Changing an antibody Fv against a Methanomicrobiales RNA-binding protein

The target is an RNA-binding protein from Methanomicrobiales, possibly one domain of it: MEKKKKMSDTAYHELKPTIWIGKHGVTDTIIDEIRLQVKTRDAIKIKWLSSIEINPQSIVKDSGTTLLQIRGRTMVIKKKENK

The starting Fv, numbered sequentially along each of VH and VL: VH: QVQLQESGPGLVAPSQSLSITCTVSGFSSTLPDVNWVRQPPGKGLEWLGMILSSGSTDYNSALKSRLSISKDNSKSQVFLKMNSLHTDDTARYYCARGNNNIMAYWGQGTTVTVSS VL: DIVLTQSPASLSASVGETVTITCRASGNVEEFLAWYQQKQGKSPQLLVYYISNLADGVPSRFSGSGSGTQYSLKINSLQPDDFGSYYCQHNYLTDTFGGGTKLEIK

In silico complex, binder last:
Amino acid sequence: MEKKKKMSDTAYHELKPTIWIGKHGVTDTIIDEIRLQVKTRDAIKIKWLSSIEINPQSIVKDSGTTLLQIRGRTMVIKKKENK
Amino acid sequence: QVQLQESGPGLVAPSQSLSITCTVSGFSSTLPDVNWVRQPPGKGLEWLGMILSSGSTDYNSALKSRLSISKDNSKSQVFLKMNSLHTDDTARYYCARGNNNIMAYWGQGTTVTVSS
Amino acid sequence: DIVLTQSPASLSASVGETVTITCRASGNVEEFLAWYQQKQGKSPQLLVYYISNLADGVPSRFSGSGSGTQYSLKINSLQPDDFGSYYCQHNYLTDTFGGGTKLEIK
């Protein structure tokens, strides 16, 4: 049985969103900003407007990141590992 | 690093059209979303509209009938056109870039005076 | 549409004082609220985004807060460089700025 604990929701809950997705949805500018932020941060949190639909899997695919959590209207992602 | 610079006509007569160019540099692979904002002398900021990287546009509803925003990806330029100018269109015009209307990068602005 | 009403329209204060500028929204902006600073004769600069996140290089004496329809920008220990105009902005359904608050040296 694996002894490693999953990273707690408390650690992700304490991250402040640094990207928010507004009425125009997921634009190329949003994807570019994700790529920039994950270069210098261990993980980032994204929040989106309640009136829009987004696809978290498309975001991580297009930005080359790994999805860590989805909760409500937020997602936490990190840089994809090279290896 | 992202840089924006506006270039405009300075002085324009009423009833004519205004054209301003925003030159954008320091971005990754595609021309980013660009916003236009103006400020009349001694007054506050007014959002005019934007063009998304995709080419889609969104406008201030009060000005939409007179505004047109376009771009040339090969020149990294965004263009603002405003028709049927009035003297109260006298303002400093800015282009600004950021992710989805967080305008983290601003040009220095260009002043347009509408006068006979 | 959602309208932002800033108060006060102008404010005089001395270096070292603490001031608070408010931004009231006519409807819920879902925390999509930013603050900009504009020094005399300069372009606006992003100061605070998503209510309380400081933009890069902004001193910690600036702080944003609020929820629902009421938002505030607080400046502790005013410095000479802080005088100028401050604007709140939302991009919920329309992109609109508050009317601005001019902060003048007393």
């Amino acid at each position: 049985m694996e002894k490693k604990k999953k990273m707690s929701d408390t650690a992700y809950h304490e991250l402040k969103p640094t990207i928010w997705i507004g009425k125009h949805g997921v634009t190329d500018t949003i994807i570019d900003e994700i790529r920039l932020q994950v270069k210098t941060r261990d993980a980032i949190k994204i929040k989106w407007l309640s009136s829009i639909e987004i696809n978290p899997q498309s975001i991580v695919k297009d930005s080359g990141t790994t999805l860590l959590q989805i909760r409500g209207r937020t997602m936490v992602i990190k840089k994809k590992e090279n290896k | 690093q992202v840089q924006l610079q506006e270039s405009g006509p300075g002085l324009v007569a009423p009833s004519q059209s205004l054209s301003i160019t925003c030159t954008v540099s320091g971005f990754s692979s595609t021309l980013p979303d660009v916003n236009w904002v103006r400020q009349p002398p001694g007054k506050g900021l007014e959002w005019l509209g934007m063009i998304l990287s995709s080419g889609s546009t969104d406008y201030n509803s009060a000005l939409k009938s007179r505004l047109s925003i376009s771009k040339d990806n090969s020149k990294s330029q965004v263009f603002l056109k405003m028709n049927s100018l009035h003297t109260d269109d006298t303002a400093r015009y800015y282009c600004a870039r950021g992710n989805n209307n967080i305008m983290a990068y601003w040009g220095q602005g260009t002043t347009v005076t509408v006068s006979s | 549409d959602i309208v932002l009403t800033q108060s006060p329209a102008s404010l005089s204060a001395s270096v070292g004082e603490t001031v608070t500028i408010t931004c009231r929204a006519s409807g819920n902006v879902e925390e999509f609220l930013a603050w900009y600073q504009q020094k005399q004769g300069k372009s606006p600069q992003l100061l605070v985004y998503y209510i309380s996140n400081l933009a890069d290089g902004v001193p910690s004496r600036f702080s944003g807060s609020g929820s629902g329809t009421q938002y505030s920008l607080k400046i502790n220990s005013l410095q000479p460089d802080d005088f100028g105009s401050y604007y709140c902005q939302h991009n919920y359904l329309t992109d609109t700025f508050g009317g601005g608050t001019k902060l003048e040296i007393k």

Every structure and binding effect here is a computed prediction, and none is an experimental result.

1. Q: What does VH P32L/G98S with VL N53D do to the starting design? A: Predicted binding is stronger, and this mutant becomes the baseline. In CDR-L2, VL D53 trades a hydrogen bond to the backbone of target P17 for a salt bridge with target K16. Neither new VH residue makes steady contact, but VH L31 now rests against target D28 and D32, while a few contacts elsewhere, including VH I102 with target W20, disappear. The charge pair plausibly helps, though it cannot be credited alone.

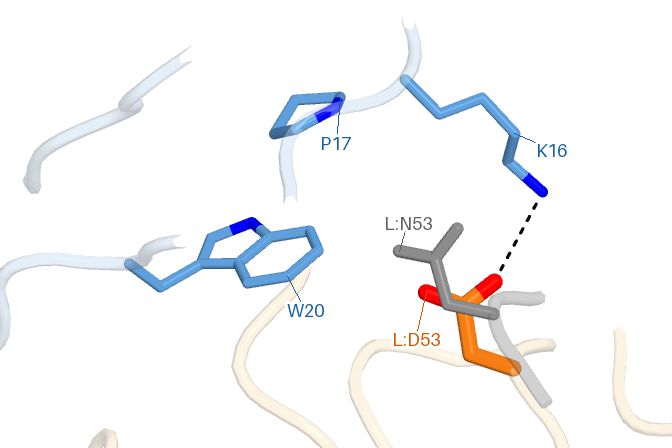
VL N53D beside target K16, P17 and W20, with the old side chain gray, the new one orange and target residues blue. Throughout, dashed lines are the polar contacts of just the one model drawn; the text counts only contacts that most of the models share.

2. Q: How does VH S29T/D58G with VL Y92D fare? A: Predicted affinity falls sharply, and the model finds no reliable pose. In the baseline, VH D58 in CDR-H2 forms a salt bridge with target K23 and a hydrogen bond with target H24, and VL Y92 in CDR-L3 lies against target L49. Glycine removes the first side chain, and aspartate offers a charge where a ring covered leucine. Either could be costly, whereas VH S29 only grazes the target.

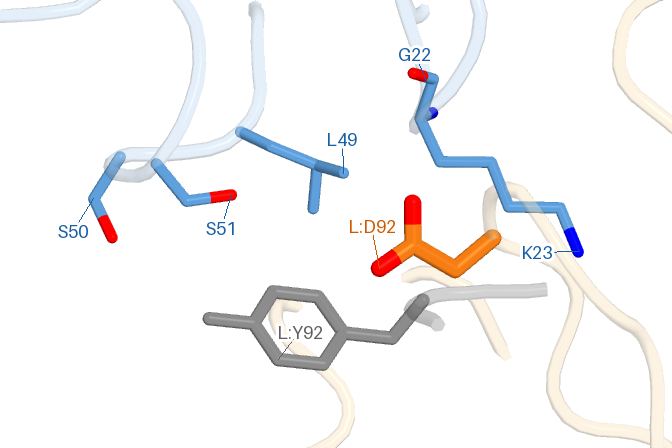
VL Y92D placed on the baseline's pose, near target K23, L49 and S50.

3. Q: What about VH D58E with VL E30N/D53E? A: The combination is predicted to be harmful. VL E30 in CDR-L1 packs against target L49, hydrogen-bonds to target S50 and pairs with target R73; the shorter, neutral asparagine keeps only faint contact. VL E53 loses the bridge to target K16 despite retaining its charge, so length may matter there. VH E58 keeps its polar bonds, which makes the VL losses the likelier cause.

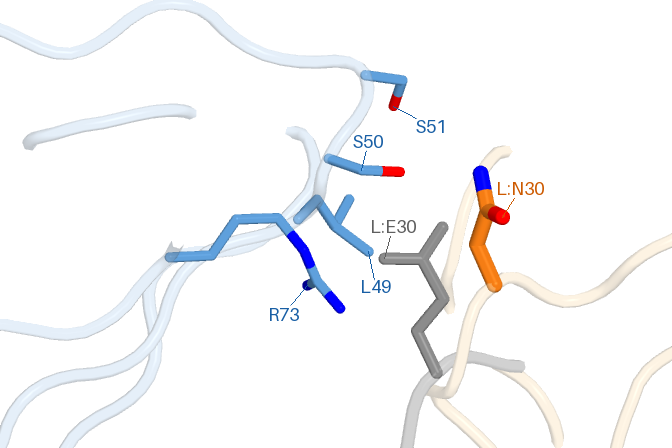
VL E30N near target L49, S50 and R73.

4. Q: What follows from VH S53L with VL F32N/D53V? A: Predicted binding is much weaker. The ring of VL F32 in CDR-L1 spans target W20, I21, G22 and L49, whereas asparagine reaches only W20, albeit with a hydrogen bond. VL V53 cannot pair with target K16. New contacts from VH L53 to target D28 and from VL Y50 to target T18, I19 and W20 apparently fail to compensate, and VH L31 also loses its packing.

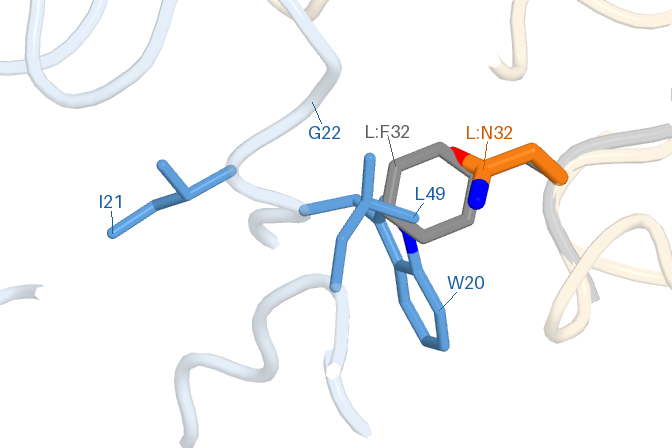
VL F32N facing target W20, I21, G22 and L49.

5. Q: What is the effect of VH N99H with VL F32Y? A: Predicted affinity rises, and both changes enter the baseline. VL Y32 keeps the ring against target W20, I21 and L49 and adds hydrogen bonds to the backbone of I21 and L49, probably through its hydroxyl. In CDR-H3, VH H99 preserves the hydrogen bond to target E33 and now packs against it too. Each builds on an existing contact, and their shares of the gain are unknown.

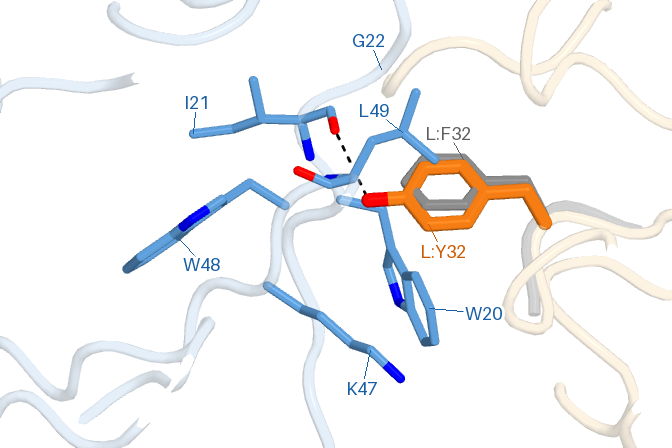
VL F32Y among target W20, I21, W48 and L49.

6. Q: How does VH T30S/D58E with VL L93D compare? A: Predicted binding is essentially unchanged, so the baseline stays. VH E58 reproduces aspartate's salt bridge to target K23 and hydrogen bond to target H24. VH position 30 has no lasting contact with either side chain, and VL D93 only brushes target K23, so little at the interface differs.

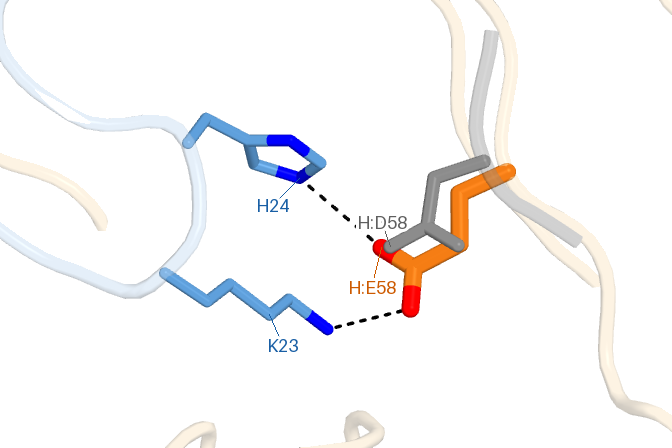
VH D58E beside target K23 and H24.

7. Q: And VH T30S with VL Y50W/L93D? A: This set is predicted to be harmless but brings no gain, and it is not kept. In CDR-L2, VL Y50 packs against target W20, and the larger tryptophan extends that contact to target T18. The other two positions remain marginal to the interface. A wider contact evidently need not improve the prediction.

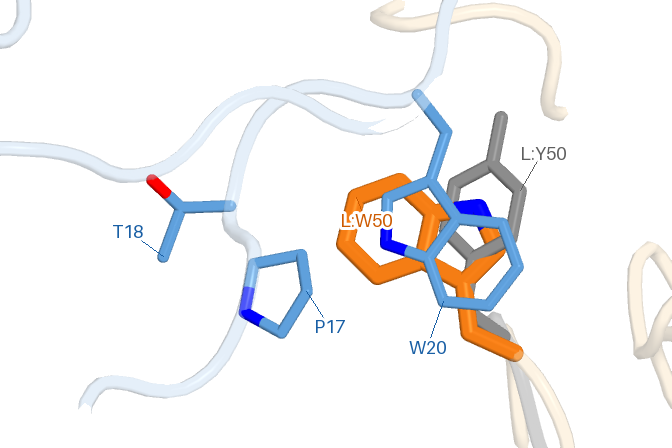
VL Y50W near target P17, T18 and W20.

8. Q: What happens with VH L31F and VL E30D/Y32V? A: The mutant's predicted binding is weaker. VL V32 touches only target W20, giving up tyrosine's packing and backbone bonds at target I21 and L49. VL D30 still pairs with target R73 but holds target S50 less fully. VH F31 adds contact with target T29, and VH S29 gains a hydrogen bond to target D32, yet these seem too little to offset the CDR-L1 losses.

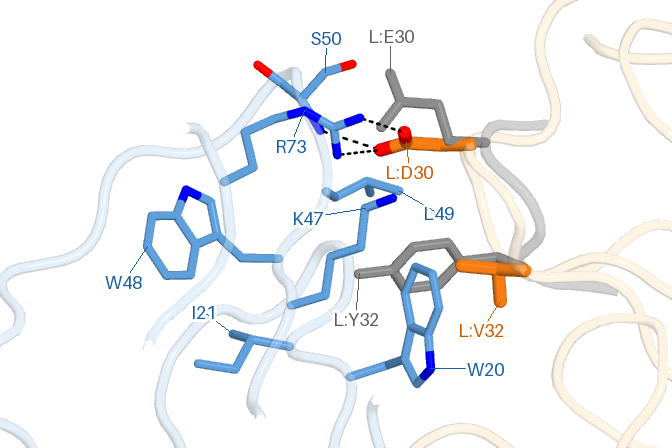
VL E30D/Y32V near target W20, I21, L49, S50 and R73.

9. Q: What does VH H99R/N100I do? A: Predicted affinity holds about level, and the baseline is retained. VH R99 forms a salt bridge with target E33. VH I100 also leans on E33, but loses asparagine's hydrogen bonds to the backbone of target T18 and W20. Gain and loss may cancel, or both may be small.

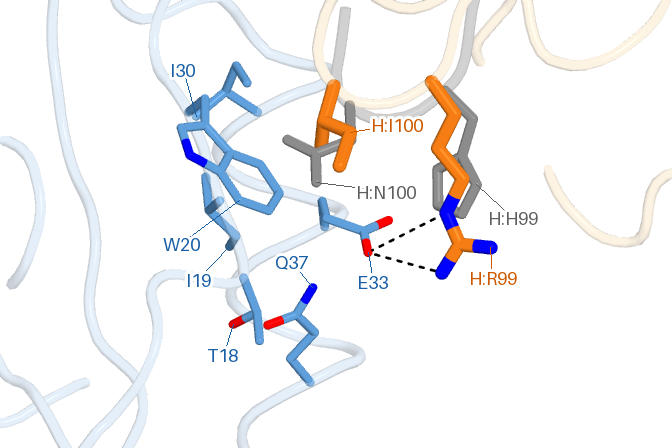
VH H99R/N100I near target T18, W20 and E33.

10. Q: How does VH D58Q with VL S52Y/L93Y turn out? A: It is predicted to be very harmful, leaving no dependable pose. Glutamine can hydrogen-bond but lacks the charge with which VH D58 pairs with target K23. The two tyrosines add bulk at positions that only skim target K16, K23 and S51. Lost charge and crowding are both possible explanations.

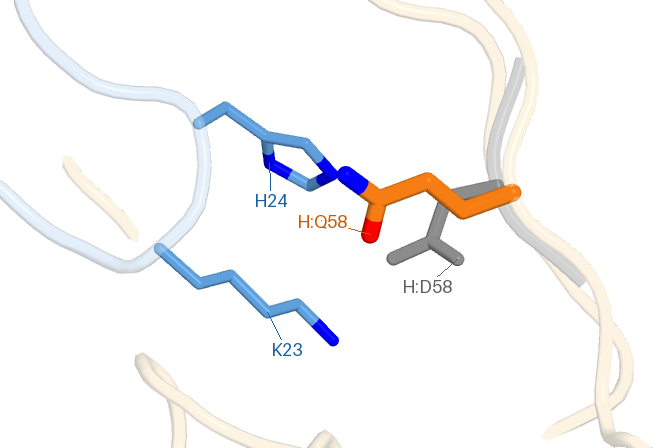
VH D58Q placed on the baseline's pose, beside target K23 and H24.

11. Q: What comes of VH D33S with VL S52Y/L93D? A: Predicted affinity falls. VH D33 in CDR-H1 hydrogen-bonds to and packs against target T29, in a helix, and the shorter serine hardly reaches it. VL Y52 and D93 stay peripheral, while VL Y32 picks up contact with target G22. The loss at T29 is the most likely cause.

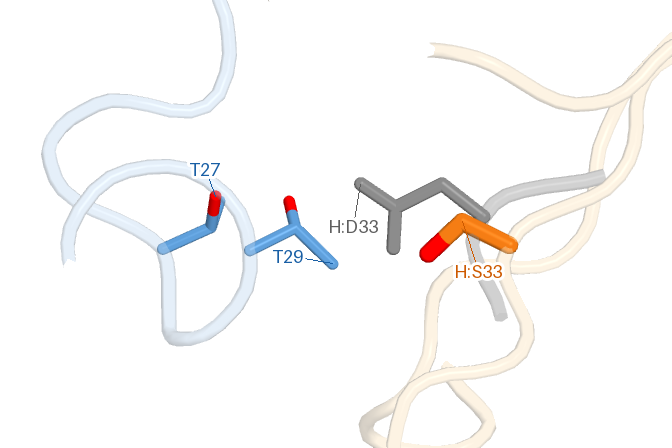
VH D33S near target T27 and T29.

12. Q: What about VH S53H/D58H/N100F? A: Predicted binding is far weaker, and no trustworthy pose emerges. VH H58 removes the acid opposite target K23, and the side chain of VH F100 cannot replace asparagine's bonds to the backbone of target T18 and W20. Those bonds were dispensable in mutant 9, so the missing acid or the added bulk may matter more. VH S53 has only slight contact with target D28 and T29 to lose.

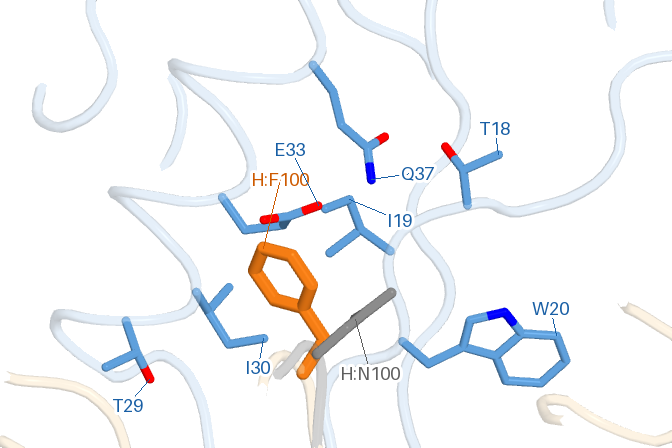
VH N100F placed on the baseline's pose, near target T18, W20 and E33.

13. Q: What is the result of VH N100D with VL D95S? A: Predicted affinity drops steeply, again without a reliable pose. VL D95 in CDR-L3 provides a second salt bridge to target K23, which serine cannot make. At VH position 100, aspartate lacks asparagine's hydrogen-bond donor and may bring a negative charge near backbone carbonyls and target E33. Either change could be responsible.

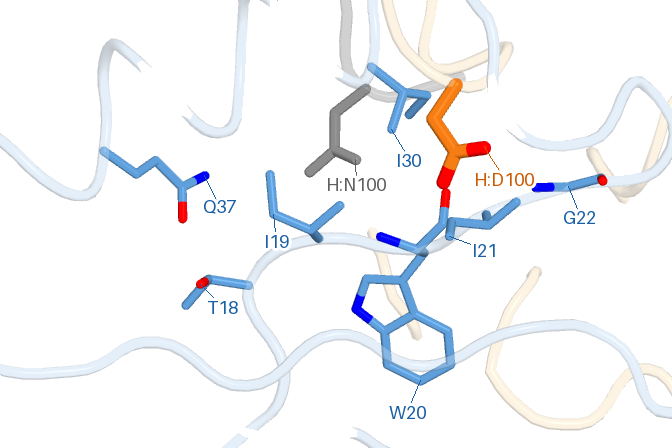
VH N100D placed on the baseline's pose, near target T18, I19 and W20.

14. Q: What does VH N101T with VL Y50W/L93D give? A: The trio is predicted to be helpful and becomes the baseline. VH T101 exchanges a hydrogen bond to the backbone of target W20 for packing against that residue, while VL W50 covers target T18 and W20. VL D93 only grazes target K23. Both VL changes appeared, with VH T30S, in the neutral mutant 7, which points to threonine, alone or together with tryptophan, as the source of the gain.

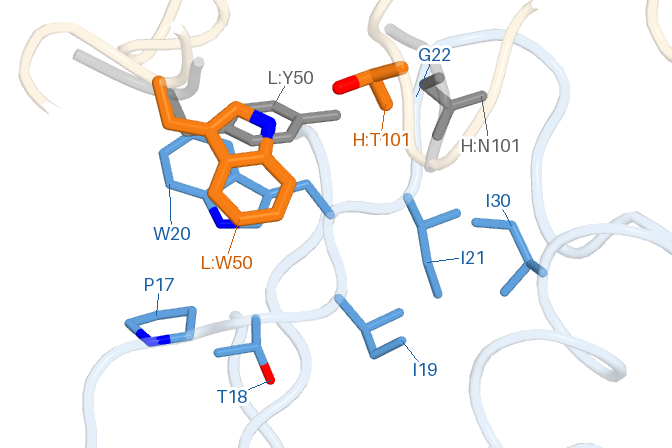
VL Y50W and VH N101T around target T18, I19 and W20.

15. Q: How does VH T30S/D58E fare on this baseline? A: Predicted binding is much weaker, with no convincing pose, so neither change is kept. VH T30 has no steady contact, and glutamate preserved the bonds of VH D58 to target K23 and H24 in mutant 6, which carried both changes. The contacts do not explain the drop, though the longer side chain may be tolerated only in some backgrounds.

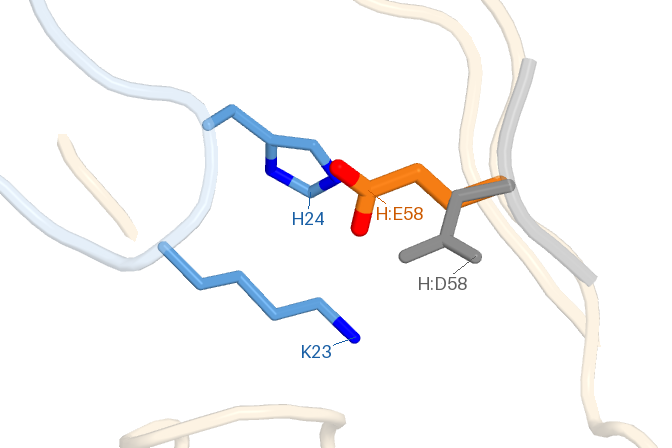
VH D58E placed on the baseline's pose, beside target K23 and H24.

The best design is mutant 14, which carries VH P32L/G98S/N99H/N101T and VL F32Y/Y50W/N53D/L93D. Its modelled interface is confident, and its predicted binding is far stronger than that of the starting design.

Its sequence is: VH: QVQLQESGPGLVAPSQSLSITCTVSGFSSTLLDVNWVRQPPGKGLEWLGMILSSGSTDYNSALKSRLSISKDNSKSQVFLKMNSLHTDDTARYYCARSHNTIMAYWGQGTTVTVSS VL: DIVLTQSPASLSASVGETVTITCRASGNVEEYLAWYQQKQGKSPQLLVYWISDLADGVPSRFSGSGSGTQYSLKINSLQPDDFGSYYCQHNYDTDTFGGGTKLEIK

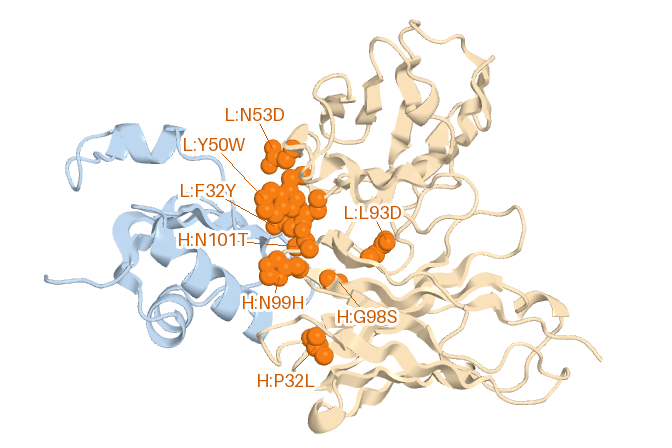
The final complex, with the target pale blue, the binder pale orange and side chains that differ from the start as orange spheres.

The predictions favor a binder that covers target W20, I21 and L49 with aromatic side chains and meets the nearby lysines with acids. Tyrosine at VL 32 supplies both packing and backbone hydrogen bonds, VL W50 and VH T101 add packing at target W20, and VL Y92 covers target L49. Around them, VH D58 pairs with target K23, VL D53 with target K16 and VL E31 with target K47, while VL E30 bonds to target S50 and VH M50 and L52 rest on target H24. Along the target helix, VH D33 holds T29, VH L31 lies against D28 and D32, and VH H99 suits E33.

The predictions argue against small side chains at VL 32, shortening VH D33 or VL E30, and removing the acids facing target K23. Even glutamate is an uncertain substitute for aspartate at VH 58 or VL 53, and asparagine is a safer choice than aspartate or phenylalanine at VH 100. Because every mutant combines changes, these preferences for single positions remain inferences.